Client: The target is a response regulatory domain-containing protein from Bacteroidales: MEAAPNWSGKIILVVEDDKFTSFIIQNFLQKTQATIYSASNGEQAVELALKHQPDVILMDIKMPGISGIEATQRIREYMPNTIIIAQTAFVSETDKANAINAGCNEFITKPLSSEKVLGTIARYL

The starting nanobody, numbered sequentially, is: QVQLVESGGGLVQAGGSLRLSCAASGSLPSDNIMGWYRQAPGKQRELVAAINDLGNTLYADSVKGRFTLSRDNAKNTVYLQMNSLKPEDTAVYYCNVFNDEMYWGQGTQVTVSS

Folding the sequences together gives this model.
Amino acid sequence: MEAAPNWSGKIILVVEDDKFTSFIIQNFLQKTQATIYSASNGEQAVELALKHQPDVILMDIKMPGISGIEATQRIREYMPNTIIIAQTAFVSETDKANAINAGCNEFITKPLSSEKVLGTIARYL
Amino acid sequence: QVQLVESGGGLVQAGGSLRLSCAASGSLPSDNIMGWYRQAPGKQRELVAAINDLGNTLYADSVKGRFTLSRDNAKNTVYLQMNSLKPEDTAVYYCNVFNDEMYWGQGTQVTVSS
């Protein structure tokens, strides 16, 4: 694996309702020097996005309560340029269209790896 | 390529304590996550605790305050101290290591009698 990128001064919001998956993603990011915020549901994702103005949001699409799609739509009302990367188990044409229409910039398919997560974010930072 | 050896399971009365150990051997990068899952009969395997190489920990809500996970990086070994055990803690406990893939131990039975 290549050395971790240096994202000092960047803010990344991780949105994931599964605690271990969130822990894994934060572990992938721990050596990048980015400031990491974590949300466990869509309502918290909207709150933290507006409060902290992240450079990148990793958005789990399928969550209880408001979905990542709805959270993305709400965030886009105020933050048209923030990079929002969807994470999903399936990438059907319908799921891709819904995420793009909501305002996601890209997708990462599960299972996640450090290569997928860091590599995808690096294209936007 | 990663081998996990659990120990320390057994039978204990409610309110008692057990300490589980898991040693990882084989080719394993240092930035792994180690931890424990458990599975009771008829239930899905669930996370108990995880710890990364920097000592950051995660606990399931059901075990917070009762279980403590610690790690010896030199030995690639994790220890789960389980205090104030309850009958609902009865399960097969599986050590796991994550480094882009999940590796699992064979499991050790923990039985908590009332």

Consultant: All structures and effects on binding here are computed, not measured.

Client: The first trial mutates the binder with Ile33→Val, Asn56→Lys and Phe98→Tyr. Ile33 contacts target Phe20, Phe23, Ile24 and Asn27, Asn56 grazes Phe23 and Gln30, and Phe98 meets Ile24 and Phe28. What happens?

Consultant: Predicted affinity increases, making this the baseline. Val33 keeps those contacts, and Lys56 rests on target Phe23. Tyr98 lies against target Phe20 and Ile24 and hydrogen-bonds to Leu112's backbone, plausibly anchoring the hydrophobic patch.

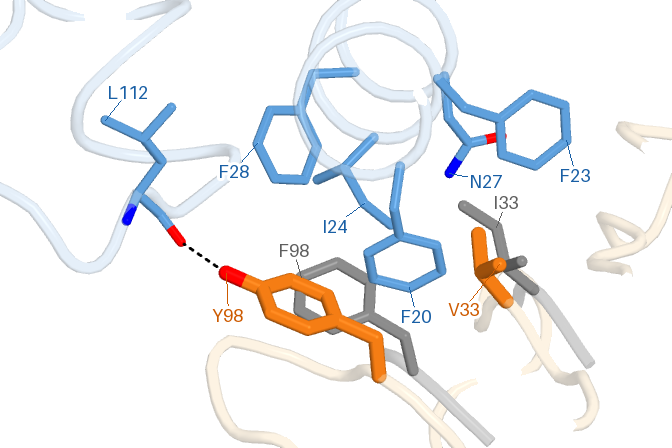
Ile33→Val and Phe98→Tyr near Phe20, Ile24 and Leu112, with old side chains gray, new ones orange and target residues blue. In every panel, a dashed line is a polar contact in that particular model; the text follows the consensus of the predictions, so the two can differ.

Client: What about Asp53→Asn, Leu54→Asp and Asp100→Gln? Asp53 skims target Asn27, Gln30 and Lys31, Leu54 contacts Gln30, and Asp100 touches Ser113.

Consultant: This outperforms in silico and becomes the baseline. Asn53 has no lasting contact, and Gln100 stays on target Ser113. Asp54 hydrogen-bonds to target Gln30, probably suiting that polar edge better than leucine.

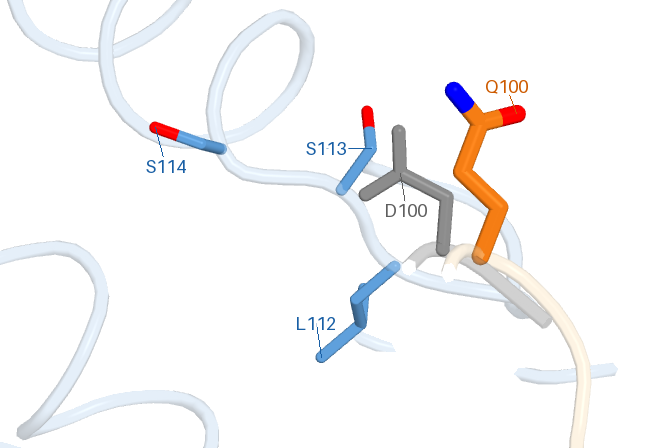
Asp100→Gln beside target Leu112, Ser113 and Ser114.

Client: And Ser30→Asp, Asp31→Glu and Tyr98→Arg? Ser30 has no steady partner. Asp31 touches target Phe28 and Ser114, its backbone bonding to Asn27, while Tyr98 bonds to Leu112.

Consultant: Predicted affinity decreases sharply. Glu31 forms a salt bridge with target Lys31, but Arg98 retains only Ile24. The new charge pair apparently cannot replace the lost packing and hydrogen bonds.

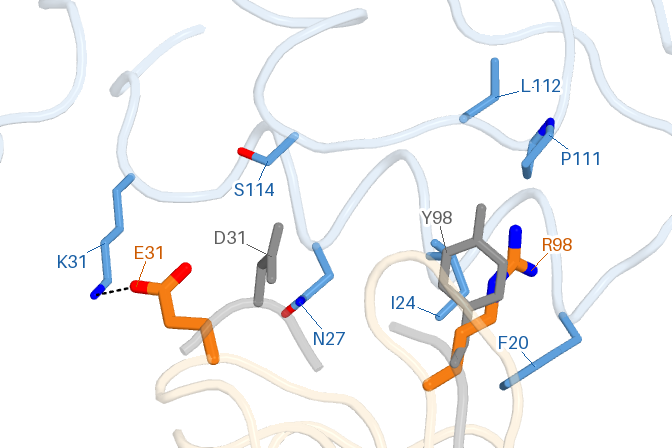
Tyr98→Arg and Asp31→Glu near target Ile24, Lys31 and Leu112.

Client: How do Asp31→Leu, Ile51→Pro and Lys56→Asn fare? Asp31 sits against target Phe28, Ile51 brushes Phe23, and Lys56 leans on it.

Consultant: They are predicted to be very damaging, leaving no reliable binding arrangement. Proline might distort the strand entering CDR2, though no mutation is isolated.

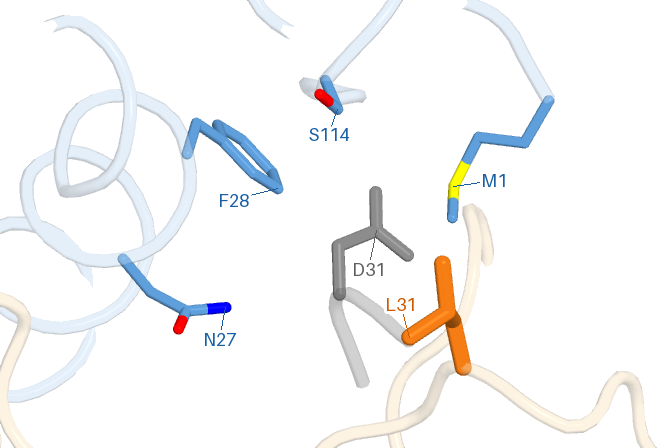
Asp31→Leu overlaid on the baseline pose, near target Asn27 and Phe28.

Client: Consider Asn52→Met, Leu58→Ile and Asn96→Trp. Asn52 hydrogen-bonds to target Asn27 and Gln30, Leu58 contacts Lys19 and Phe23, and Asn96 grazes Phe20.

Consultant: The variant underperforms badly in silico. Ile58 keeps its partners, but Met52 loses both hydrogen bonds. Trp96 reaches target Phe20, possibly crowding out binder Val33, Tyr37 and Ala50, which all lose that ring.

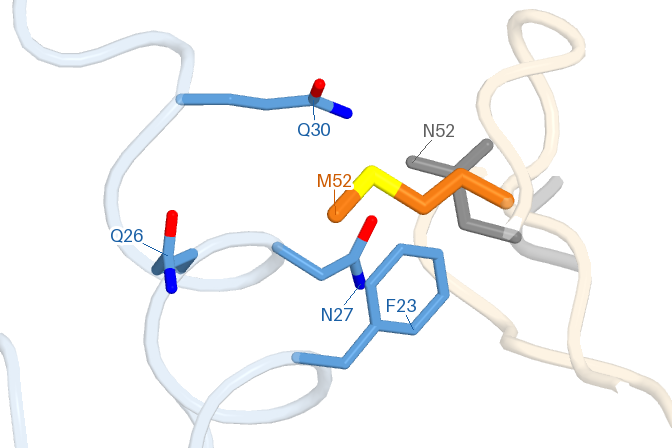
Asn52→Met among target Phe23, Gln26, Asn27 and Gln30.

Client: What of Ala50→Ile, Lys56→Trp and Thr57→Ile? Ala50 touches target Phe20 and Phe23, Lys56 contacts Phe23, and Thr57 skims it.

Consultant: These are expected to hurt. Ile50 keeps both rings and Trp56 adds target Gln30, but binder Val33 and Tyr37 lose Phe20. Extra bulk may hold the surfaces apart.

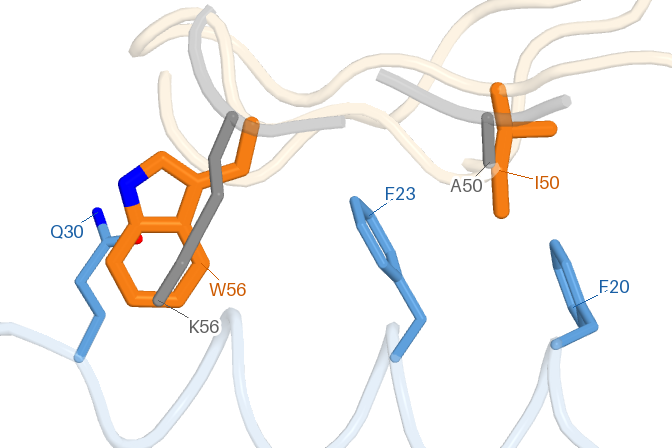
Ala50→Ile and Lys56→Trp near target Phe20, Phe23 and Gln30.

Client: And Ser30→Leu, Ala50→Tyr and Asn52→Leu? Ser30 is free, Ala50 meets both target rings, and Asn52 bonds to Asn27 and Gln30.

Consultant: They are predicted to be severely harmful, and no dependable pose emerges. Tyrosine may overfill alanine's space, while leucine cannot supply asparagine's hydrogen bonds.

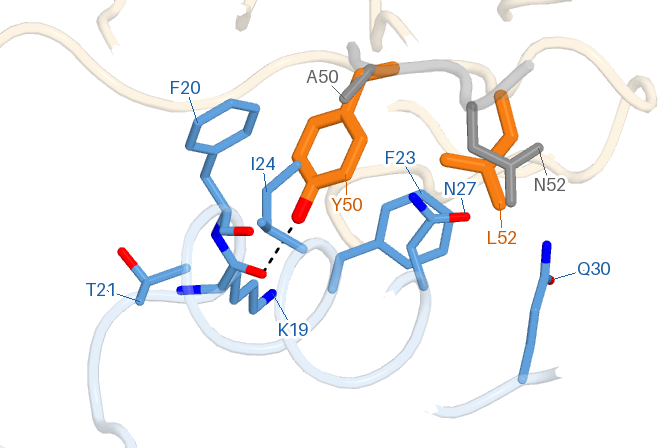
Asn52→Leu and Ala50→Tyr near target Phe20, Phe23 and Asn27.

Client: Next come Ser30→Lys, Asn52→Tyr and Gln100→Leu. Ser30 lacks a partner, Asn52 holds target Asn27 and Gln30, and Gln100 touches Ser113.

Consultant: Predicted affinity decreases steeply. The binder shifts, putting Tyr52 against target Lys19 and Phe20, and Leu100 against target Ser38. Asn52's bonds may have helped set the orientation.

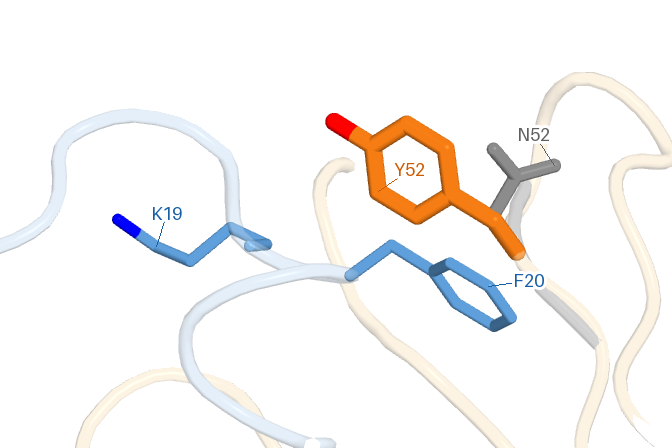
Asn52→Tyr near target Lys19 and Phe20, with both binders superimposed.

Client: How about Asn52→Ser, Asp54→Ser and Gln100→Gly? Asn52 and Asp54 both bond to target Gln30, and Gln100 contacts Ser113.

Consultant: This underperforms heavily in silico. The binder docks differently, with Ser52 on target Phe20 and Ser54 unpartnered. Serine, though polar, is perhaps too short to maintain those bonds.

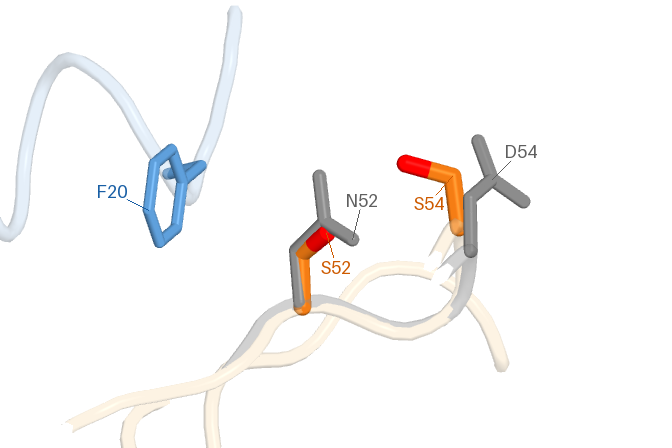
Asn52→Ser and Asp54→Ser with target Phe20, both binders superimposed.

Client: What follows from Asn52→Leu, Lys56→Asn and Leu58→Met? All three original residues contact target Phe23, with Asn52 also bonding to Asn27 and Gln30.

Consultant: They are expected to hurt considerably. Met58 keeps its contacts, while Asn56 only brushes target Phe23. Leu52 still meets target Phe23 and Asn27 without hydrogen bonds, suggesting that similar size is insufficient.

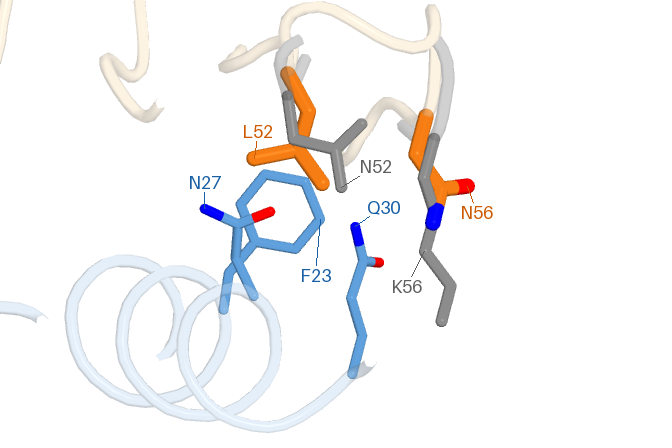
Asn52→Leu and Lys56→Asn near target Phe23, Asn27 and Gln30.

Client: And Ser30→Phe, Val33→Tyr and Ile51→Leu? Ser30 is unengaged, Val33 nestles among target Phe20, Phe23, Ile24 and Asn27, and Ile51 grazes Phe23.

Consultant: The combination is predicted to be highly damaging, with no convincing complex. A site accommodating valine or isoleucine probably lacks room for tyrosine.

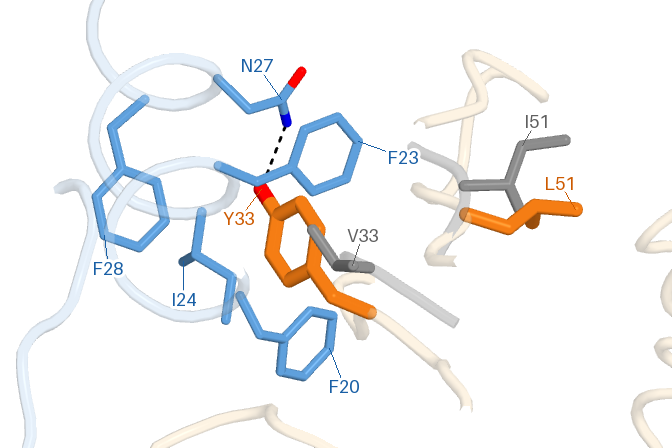
Val33→Tyr and Ile51→Leu near target Phe20, Phe23 and Ile24.

Client: Take Asp31→Ser, Asn32→Thr and Leu58→Asp. Asp31 contacts target Phe28 and Ser114, Asn32 skims Asn27, and Leu58 lies against Lys19 and Phe23.

Consultant: Predicted affinity decreases greatly. Ser31 keeps only its backbone bond to target Asn27. Asp58 forms a salt bridge with target Lys19, but binder Asp61 loses its own, so reduced packing seemingly buys no extra charge pair.

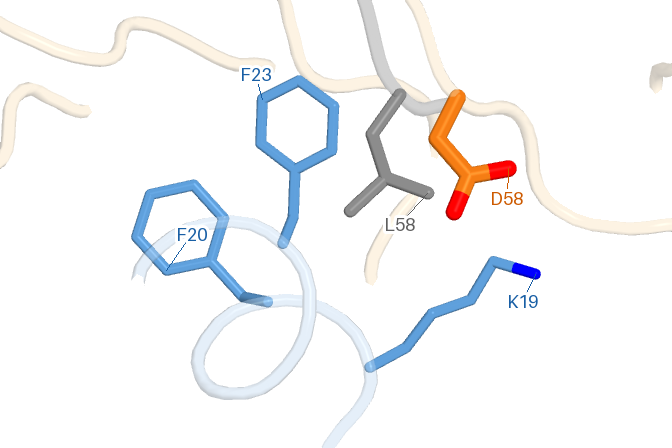
Leu58→Asp beside target Lys19, Phe20 and Phe23.

Client: What about Asn52→Leu, Thr57→Val and Tyr98→Gly? Asn52 bonds to target Asn27 and Gln30, Thr57 brushes Phe23, and Tyr98 covers Phe20 and Ile24.

Consultant: In silico, this underperforms drastically and finds no trustworthy pose. Removing both a polar anchor and an aromatic one is the likely cause.

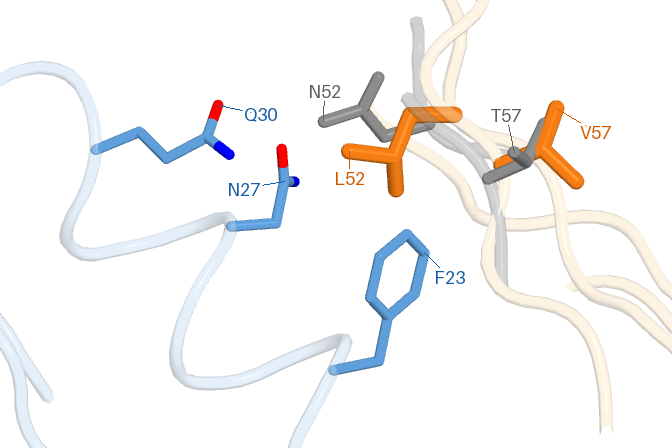
Asn52→Leu and Thr57→Val near target Phe23, Asn27 and Gln30.

Client: How do Asn99→Asp, Gln100→Gly and Met102→Ile compare? Asn99 has no steady contact, Gln100 touches target Ser113, and Met102 meets Phe20.

Consultant: They are predicted to be tolerated, about level with the baseline, which stays. Gly100 skims target Pro111 and Leu112, and Ile102 only grazes Phe20, suggesting these positions contribute little.

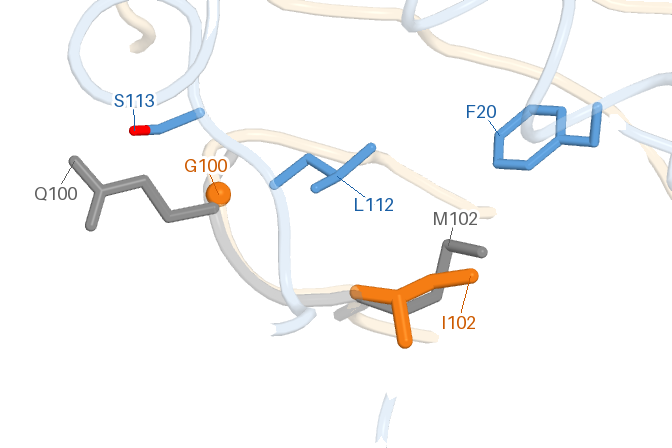
Gln100→Gly and Met102→Ile near target Phe20, Leu112 and Ser113.

Client: And Pro29→Ser, Asp31→Tyr and Gln100→Asn? Pro29 is unpartnered, Asp31 contacts target Asn27, Phe28 and Ser114, and Gln100 touches Ser113.

Consultant: These are predicted to be advantageous, giving a new baseline. Tyr31 keeps the same partners, Ser29 has none, and Asn100 lightly brushes target Pro111 through Ser114. An aromatic ring may suit target Phe28, but the contacts alone don't explain the gain.

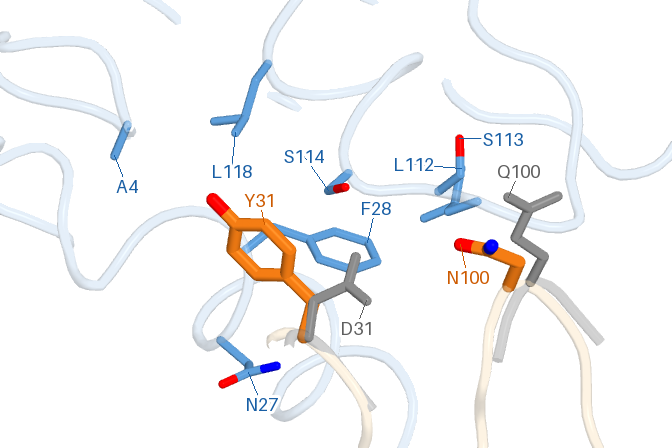
Asp31→Tyr and Gln100→Asn near target Phe28, Ser113 and Ser114.

Client: What happens with Tyr31→Phe, Tyr98→Ser and Asn100→His? Tyr31 rests on target Phe28, Tyr98 on Phe20 and Ile24, and Asn100 skims the Ser113 loop.

Consultant: Predicted affinity decreases dramatically, without a credible pose. Losing Tyr98's ring and its reach to target Leu112 seems likeliest, so Phe31 cannot be judged separately.

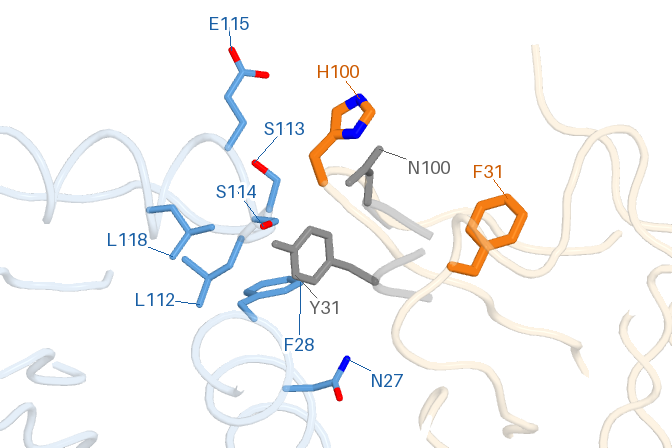
Tyr31→Phe and Asn100→His near target Phe28, Ser113 and Ser114.

Client: And Tyr31→Arg, Asn52→Arg and Leu58→Gly? Tyr31 contacts target Phe28, Asn52 bonds to Asn27 and Gln30, and Leu58 meets Lys19 and Phe23.

Consultant: They are expected to hurt severely, and the model settles on no clear complex. The long, charged arginines may fit poorly, while glycine removes packing.

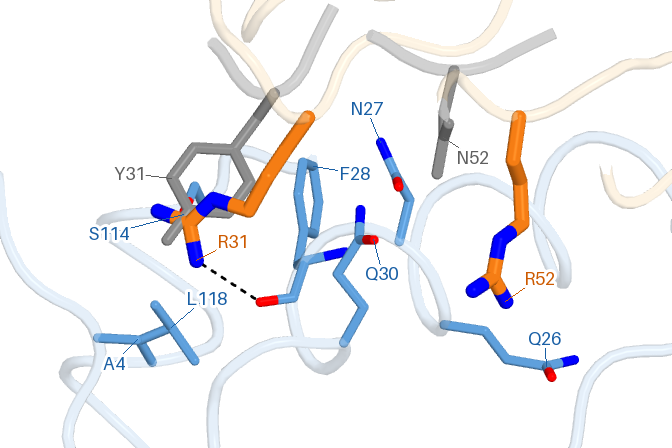
Tyr31→Arg and Asn52→Arg near target Asn27, Phe28 and Gln30.

Client: Which design is best overall?

Consultant: The baseline that introduces Tyr31, which far outperforms the start in silico: QVQLVESGGGLVQAGGSLRLSCAASGSLSSYNVMGWYRQAPGKQRELVAAINNDGKTLYADSVKGRFTLSRDNAKNTVYLQMNSLKPEDTAVYYCNVYNNEMYWGQGTQVTVSS

It carries Pro29→Ser, Asp31→Tyr, Ile33→Val, Asp53→Asn, Leu54→Asp, Asn56→Lys, Phe98→Tyr and Asp100→Asn.

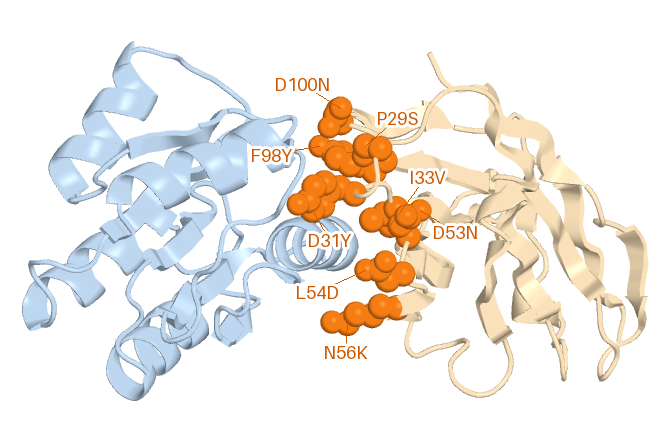
The final complex, target pale blue and binder pale orange, with side chains differing from the start as orange spheres.

Client: What does this target want from a binder?

Consultant: The predictions favor close packing around its helical Phe20, Phe23 and Ile24, bordered by hydrogen bonds. On the binder, that means compact Val33 and Ala50, surrounded by Tyr37, Leu47, Lys56 and Leu58. Tyr98 supplies both a ring and a bond to target Leu112, and Tyr31 fits against target Phe28. At the polar edge, binder Asn52 bonds to target Asn27 and Gln30, while binder Asp54 engages target Gln30 and Lys31. Binder positions 99, 100 and 102 look more forgiving.

Since mutations come in groups, individual roles remain inferences. Still, the predictions argue against replacing binder Asn52, removing the ring at 98, adding bulk at 33 or 50, or trading packing for a salt bridge.